Side-chain swaps in a minibinder against an HMA domain-containing protein

The target is an HMA domain-containing protein from Alphaproteobacteria.

Target sequence: MSTVFDVEKMSCQNCVKHVTKAVQGVEPGAQVQVELSTGKVTVTPSPADPGAVAKAIQDAGYPAQVAG

Starting binder sequence: SPELERIAARLVQEVRDFKAVLADYEPERAKRILRTFAEDGRELLREKLERAAGGRGMGREIERLLRDFEREAERIIN

In silico complex, binder last:
């Protein structure tokens, strides 16, 4: 299963790497898929604590929340 | 190499643009975030430069561009 996050203000390739490393800091080894055109970040498998992942993305400088 | 220089310039511009995104953050928090962003950017820049060089023995130029990126990023952050 996967969890999707809505992430704002991502517009560049280093943004993808930066967000990916922020997520993996909370969930080592997670697969992170970033879709710049929609602002969707998909984390596989679903994190034990999606709120902690959203906070990590926010702490990396991007407004973020669990989708849905 | 003009191609390698253009790649490096784009990454510097991404740091500049991200500083603007962080304009509403407290200054010291913004600097910490920007430093991490620039570290990630340096890793990405090396990967892009090595790929563009295609094994053509441009190691000295790549290392110079990485040092220039670090210097430019520090100016932007501070």
């Amino acid at each position: 299963m996967s969890t999707v996050f809505d992430v704002e203000k991502m517009s560049c390739q280093n943004c993808v790497k930066h967000v990916t490393k922020a997520v993996q800091g909370v969930e080592p080894g997670a697969q992170v898929q970033v879709e710049l055109s929609t602002g969707k970040v998909t984390v596989t498998p679903s994190p034990a604590d999606p709120g902690a992942v959203a906070k990590a993305i926010q702490d990396a400088g991007y407004p973020a929340q669990v989708a849905g | 190499s003009p191609e390698l220089e253009r790649i490096a310039a784009r990454l510097v511009q991404e740091v500049r643009d991200f500083k603007a995104v962080l304009a509403d953050y407290e200054p010291e928090r913004a600097k910490r975030i920007l430093r991490t962003f620039a570290e990630d950017g340096r890793e990405l820049l090396r990967e892009k430069l090595e790929r563009a060089a295609g094994g053509r023995g441009m190691g000295r130029e790549i290392e110079r561009l990485l040092r220039d990126f670090e210097r430019e990023a520090e100016r932007i952050i501070n």

All structures and binding effects described here are predicted by computation, and none has been measured.

(1) The mutant with E14S in helix 1 and L44S in helix 2 ranks far lower than the starting binder, which remains the template (the best design so far). In the template, binder Glu14 packs against target Cys12 and hydrogen-bonds to the backbone of target Asn14, while binder Leu44 lies across target Gln13, Asn14 and Lys17. The mutant cannot be placed reliably, perhaps because serine is too short for either role.

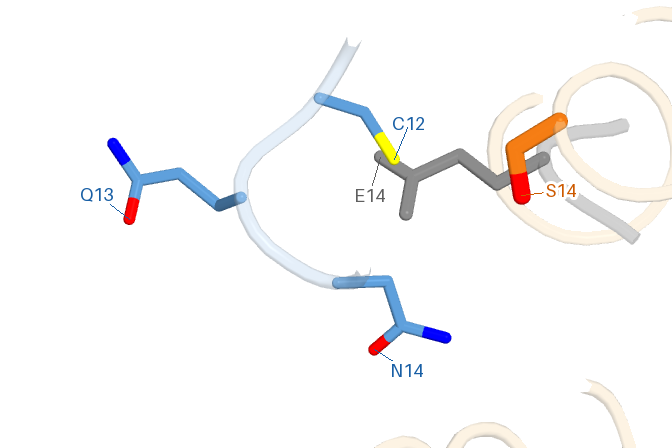
The E14S swap beside target Cys12, Gln13 and Asn14, with the old side chain gray, the new one orange and target residues blue. Only one of the repeated predictions is pictured each time, with dashes for its possible hydrogen bonds; the text counts only contacts that most of the models share.

(2) Combining F18R in helix 1 with R29K in helix 2 is expected to reduce affinity. Binder Phe18 rests against target His18 and Tyr62; arginine keeps the tyrosine contact but trades the histidine for hydrogen bonds to the target backbone at Lys9 and Gly61. Binder Lys29, though still positive, loses the salt bridge to target Asp59. The new bonds apparently do not repay these losses.

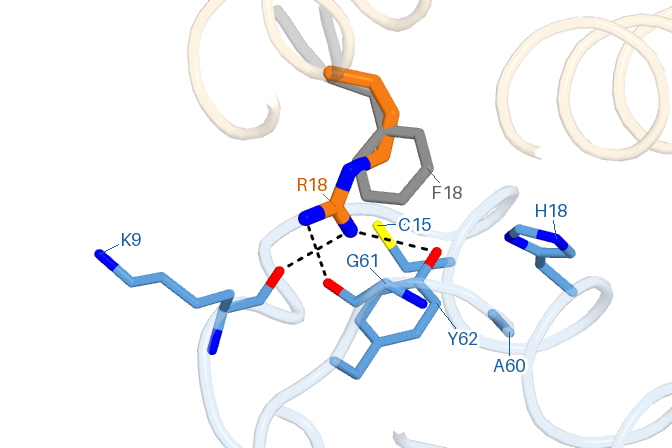
F18R with target Lys9, His18, Gly61 and Tyr62.

(3) With I33M and L44I, both in helix 2, the mutant scores far below the template. Binder Ile33 originally meets target Gly61, and Leu44 covers the target helix around Asn14. No dependable binding mode emerges after the swaps, suggesting that hydrophobicity alone is insufficient at one or both sites.

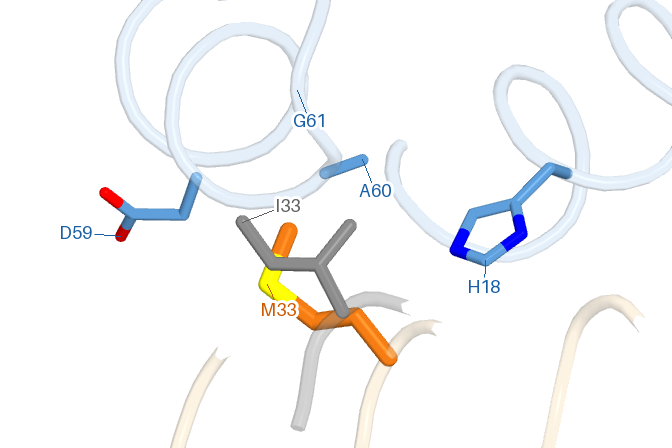
I33M near target Asp59, Ala60 and Gly61.

(4) R29K together with L44W comes out far behind in the prediction. The complex is too uncertain to show what replaces the template's contacts with target Asp59, Gln13, Asn14 and Lys17. Because mutant 2 still docks with R29K, the bulky tryptophan is the likelier cause.

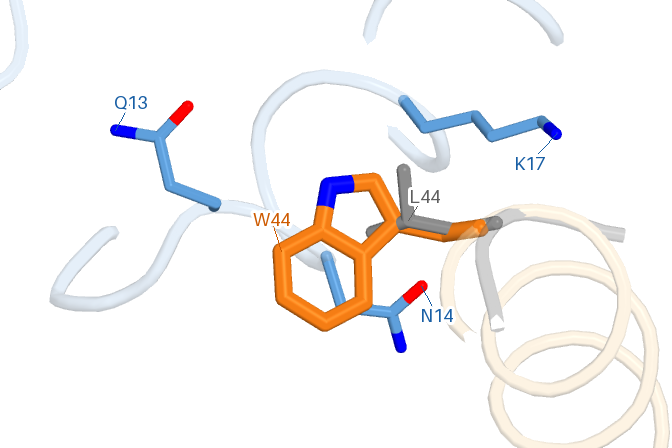
L44W beside target Gln13, Asn14 and Lys17.

(5) The mutant carrying V21T in helix 1 and T36S in helix 2 ranks far higher and becomes the template. Where binder Val21 simply packs against target Lys9, Thr21 makes a backbone hydrogen bond with it. Binder Ser36 replaces packing against target His18 with a hydrogen bond, while binder Asp40 gives up its own bond to that histidine. Binder Ile33 also gains contact with target Ala60. Small hydroxyl side chains plausibly suit these polar neighbours, although the credit cannot be divided between the swaps.

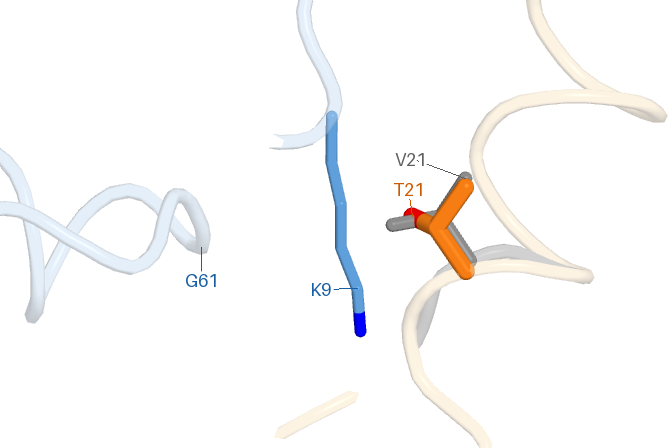
V21T with target Lys9 and Gly61.

(6) E14I paired with R29D is expected to reduce affinity sharply. The mutant has no trustworthy docked structure, but isoleucine lacks the polar group with which binder Glu14 can bond to the target Asn14 backbone. Aspartate at binder position 29 would also put a negative charge near target Asp59, the former salt-bridge partner.

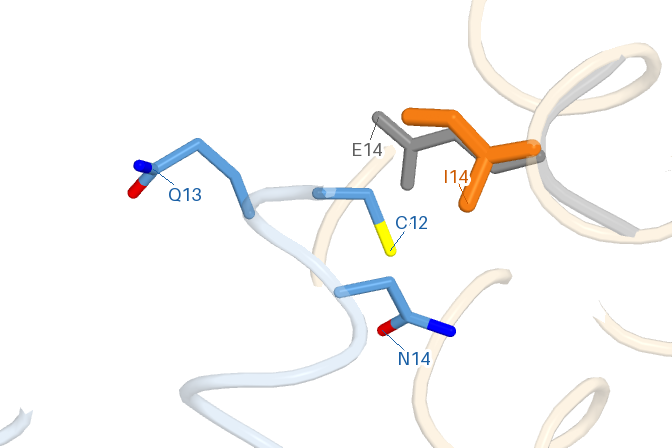
E14I laid onto the template's pose, near target Cys12, Gln13 and Asn14.

(7) Swapping in E14D and T21G, both in helix 1, leaves the mutant far behind in the prediction. Binder Asp14 still touches target Cys12 but loses the bond to the Asn14 backbone, and binder Leu11 also loses contact with that asparagine. Binder Gly21 retains the backbone bond with target Lys9. Aspartate's shorter reach may be responsible, as may glycine's tendency to loosen a helix.

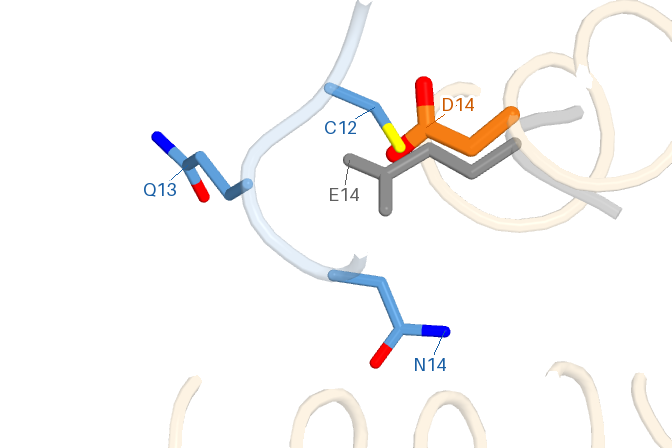
E14D beside target Cys12, Gln13 and Asn14.

(8) The adjacent helix 2 swaps S36Y and F37I score far below the template. Beforehand, binder Ser36 bonds to target His18, and binder Phe37 nestles among target Cys12, Asn14, Cys15 and His18. Afterwards no reliable complex is found; tyrosine may crowd the histidine, and isoleucine may fail to fill the space left by the ring.

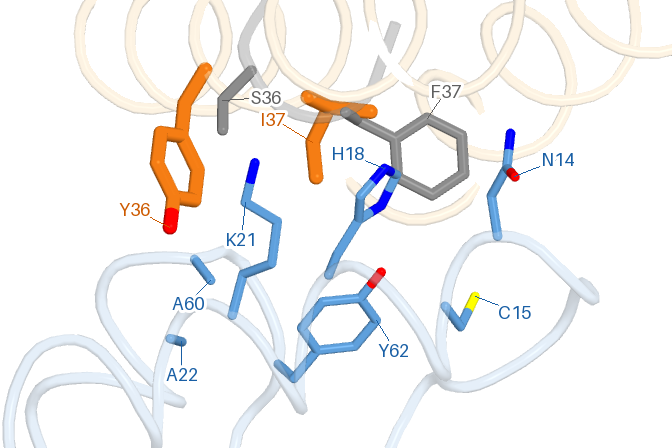
F37I and S36Y with target Asn14, Cys15, His18 and Tyr62.

(9) A mutant with L11I and L22I, both in helix 1, ranks lower. Binder Ile22 sits against target Gly61, which leucine only grazes, but binder Ile11 loses target Asn14 and binder Ile33 loses target Ala60. Moving the side-chain branch closer to the backbone seems to cost more packing than it adds.

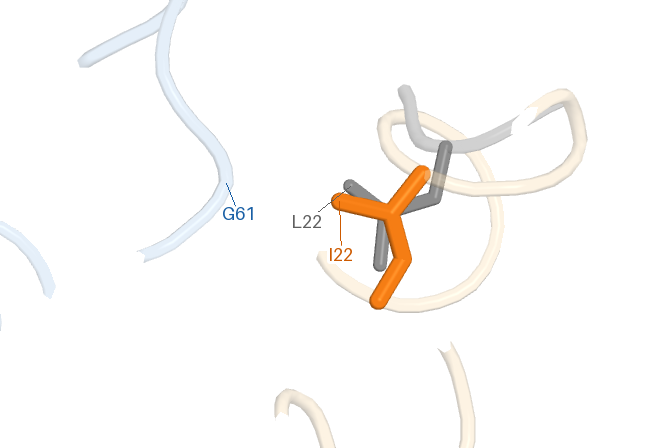
L22I next to target Gly61.

(10) L22V with S36V is expected to reduce affinity greatly. Binder position 22 stays only marginally in touch with target Gly61. Binder Val36 packs against target His18 but has no hydroxyl to offer, and the hydrogen bond reverts to binder Asp40. The binder also loses the Thr21 bond with target Lys9, the Ile33 contact with target Ala60 and the Phe37 contact with target Cys12. This largely reverses the contact changes of mutant 5, consistent with a useful role for serine.

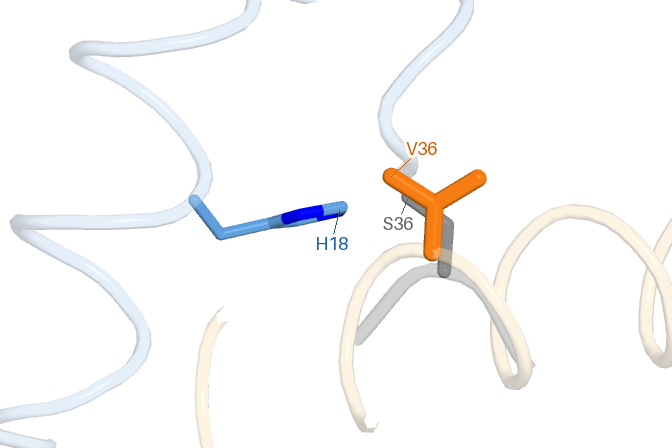
S36V next to target His18.

(11) Y25A, in the loop between the helices, and K48Q, in helix 2, together come out ahead in the prediction, and both enter the template. Alanine gives up the contact of binder Tyr25 with target Gly61, and neither residue at binder position 48 steadily engages the target at this stage. Binder Arg29 exchanges its salt bridge to target Asp59 for a hydrogen bond to the target Gln58 backbone. These contacts do not clearly explain the gain.

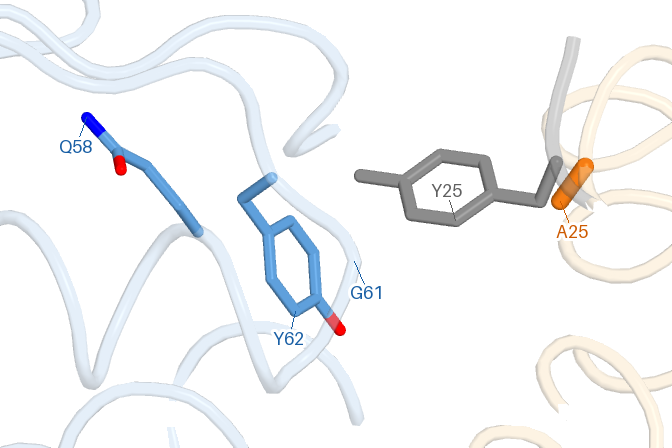
Y25A with target Gln58, Gly61 and Tyr62.

(12) Against the new template, L11H plus F37N ranks far lower. Binder His11 lacks leucine's contact with target Asn14. Binder Asn37 merely brushes target Asn14, His18 and Tyr62 and no longer reaches the cysteines. Target His18 also loses packing from binder Phe18 and Asp40, and its hydrogen bond passes from Ser36 to Asp40. The Phe37 ring may therefore help seat its neighbours.

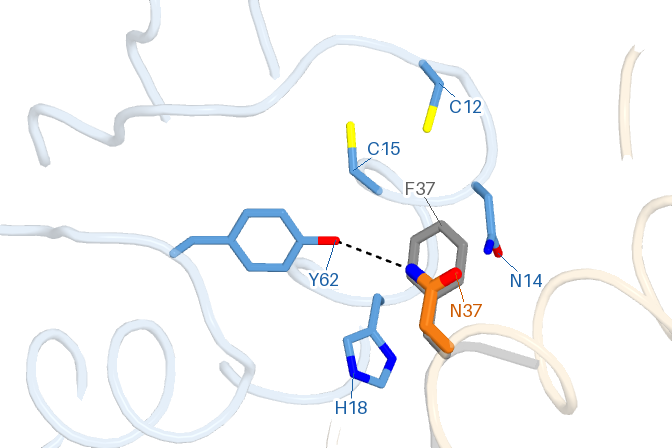
F37N among target Cys12, Asn14, Cys15, His18 and Tyr62.

(13) The helix 1 pair E14Y and F18A scores far below the template. The binder's position on the target becomes uncertain. Alanine removes the ring that meets target His18 and Tyr62, while tyrosine replaces the carboxylate near target Cys12 and Asn14, so either swap could be responsible.

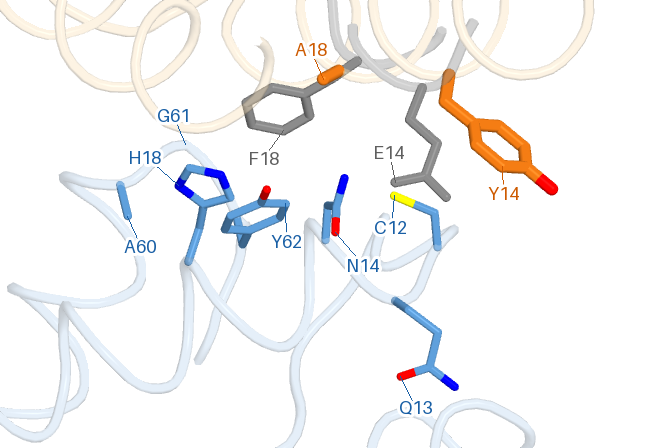
E14Y and F18A with target Cys12, Asn14, His18 and Tyr62.

(14) F18Y combined with L44V falls far behind in the prediction. No credible arrangement of the complex results. The added hydroxyl may fit poorly near target His18 and Tyr62, or valine may be too short to cover target Gln13 and Asn14 as binder Leu44 does. Mutants 1, 3 and 4 also replace that leucine and behave similarly.

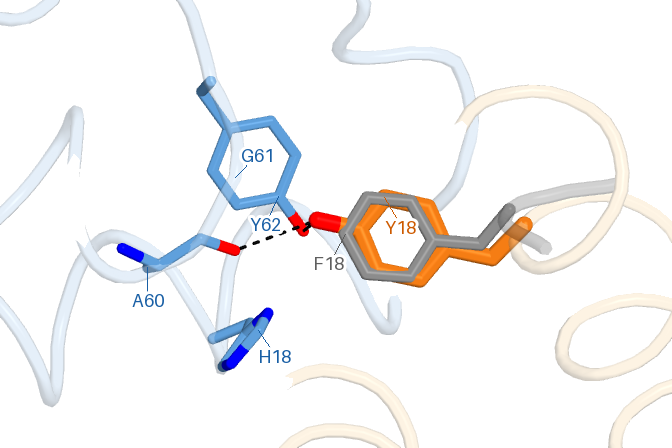
F18Y near target His18, Ala60, Gly61 and Tyr62.

(15) Introducing L11F and I33V is expected to reduce affinity substantially. Binder Phe11 fails to keep leucine's contact with target Asn14, and the bond from binder Glu14 to that residue disappears. Binder Val33, a carbon smaller than isoleucine, retains target Ala60 but not Gly61. Both sites appear sensitive to side-chain size.

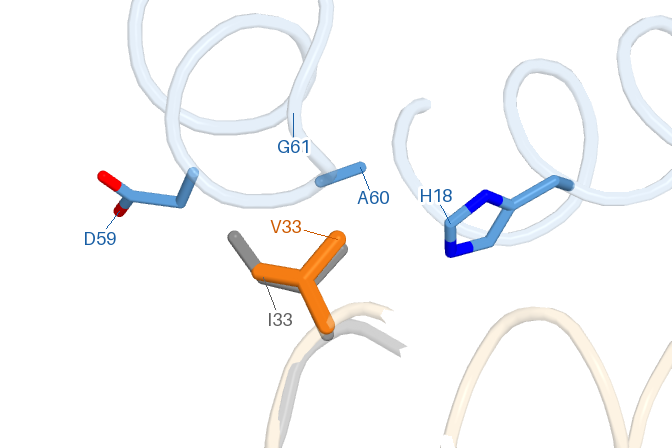
I33V beside target Asp59, Ala60 and Gly61.

(16) With I33M and E47R in helix 2, the mutant ranks far lower. Its contacts cannot be assigned with confidence. Arginine would replace the salt bridge from binder Glu47 to target Lys17 with a pair of like charges, and flexible methionine, also present in mutant 3, may fit target Ala60 and Gly61 less snugly than isoleucine.

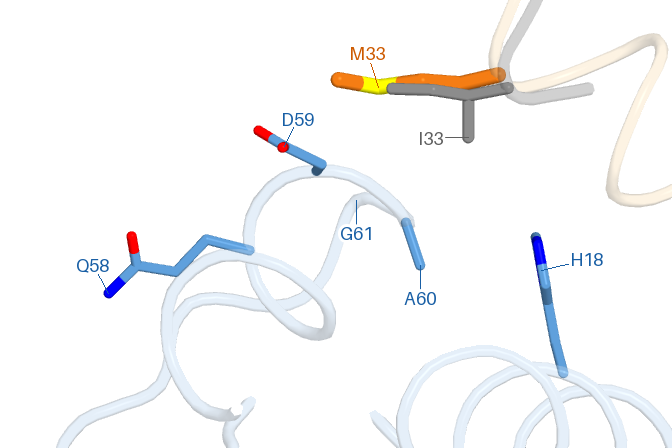
I33M with target Gln58, Asp59, Ala60 and Gly61.

(17) F18H in helix 1 and G41A in helix 2 together score far below the template. The new binder histidine keeps target Tyr62, touches Gly61 and bonds to the Ala60 backbone, but leaves target His18. Binder Ala41 keeps glycine's backbone bond with target Asn14 and adds packing there. The binder loses the Ser36 bond to target His18 and the Glu47 salt bridge to target Lys17, possibly because the smaller ring or the added methyl shifts helix 2.

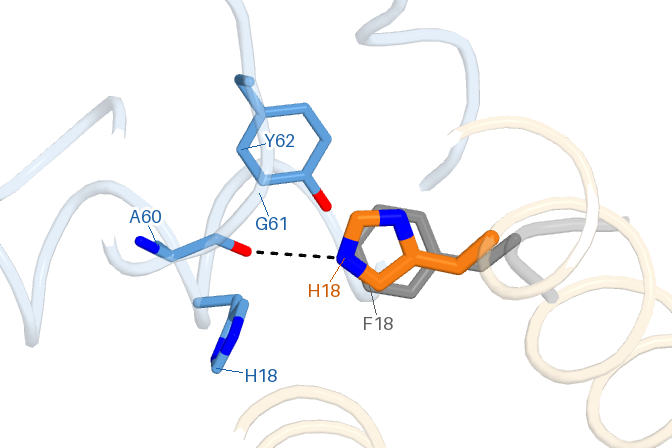
F18H among target His18, Ala60, Gly61 and Tyr62.

(18) A23R in the loop and D40T in helix 2 are together expected to enhance affinity, and this mutant becomes the template. Binder position 23 has no stable target contact before or after. Binder Thr40 gives up aspartate's salt bridge to target Lys21, keeps the packing against Lys17 and His18, and adds Asn14; binder Glu43 stops packing against target Lys17. Threonine's methyl group may suit this helix face, though an indirect contribution from binder Arg23 cannot be excluded.

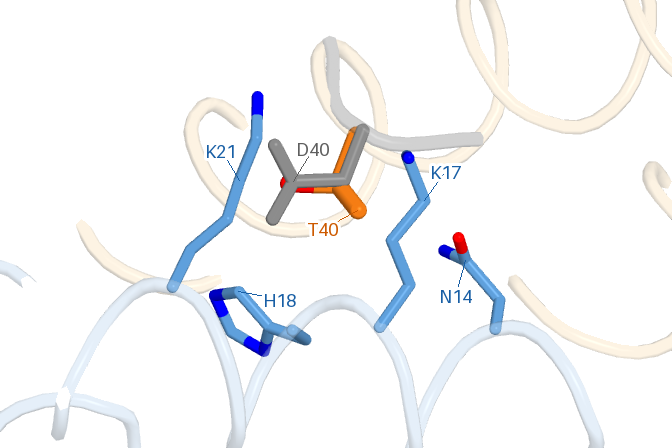
D40T with target Asn14, Lys17, His18 and Lys21.

(19) The mutant with L22M and I33K comes out far behind in the prediction. Binder Met22 loses leucine's faint contact with target Gly61. Binder Lys33 keeps target Ala60 and Gly61 and reaches Asp59, but forms no salt bridge. Meanwhile binder Leu11, Phe18 and Arg29 lose their respective contacts with target Asn14, His18 and Gln58, suggesting a disturbed fit across the interface.

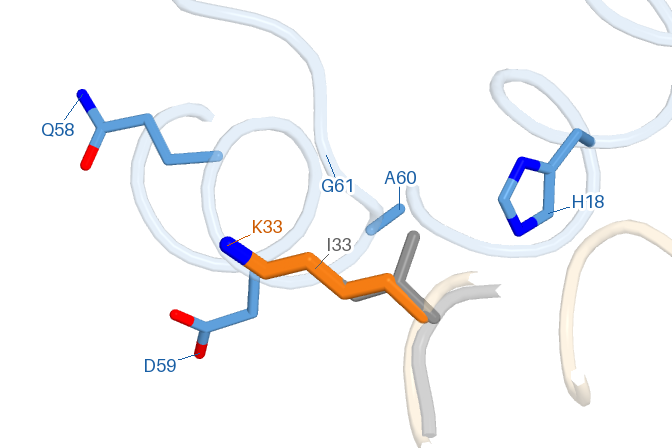
I33K near target Gln58, Asp59, Ala60 and Gly61.

The best design overall is mutant 18, which carries V21T, A23R, Y25A, T36S, D40T and K48Q. It ranks far higher than the starting binder, and its interface is predicted with confidence.

Final binder sequence: SPELERIAARLVQEVRDFKATLRDAEPERAKRILRSFAETGRELLREQLERAAGGRGMGREIERLLRDFEREAERIIN

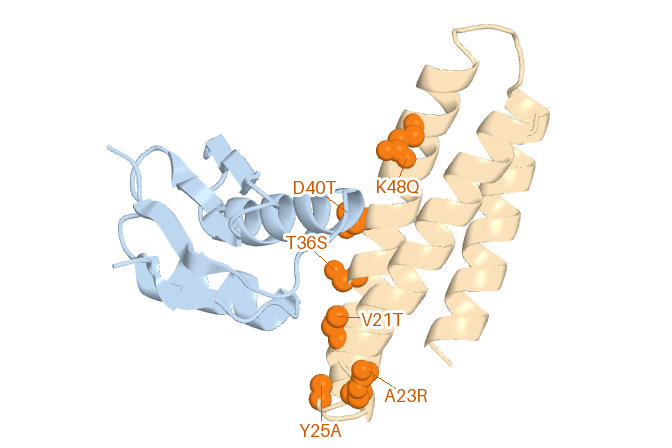
The final complex, with the target pale blue, the binder pale orange and side chains that differ from the start as orange spheres.

The predictions favor a binder with closely fitted hydrophobic side chains: Phe37 against target Cys12, Asn14, Cys15 and His18; Phe18 against target His18 and Tyr62; Ile33 over target Ala60 and Gly61; and Leu11 and Leu44 beside target Asn14. Around these they favor small residues, with binder Thr21 at target Lys9, Ser36 bonding to target His18, and Thr40 and Gly41 against the target helix at Asn14. Longer polar side chains complete the modelled interface. Binder Glu14 and Arg29 bond to the target backbone at Asn14 and Gln58, Glu43 and Glu47 pair with target Lys21 and Lys17, and Gln48 bonds to target Gln13 in the final model.

Because swaps come in pairs, preferences at single positions remain inferences. With that caveat, the predictions argue against placing like charges opposite target Lys17 or Asp59, putting a bulky or nonpolar residue at binder position 36, and replacing binder Leu11, Glu14, Phe18, Ile33, Phe37 or Leu44, even with side chains of similar chemistry.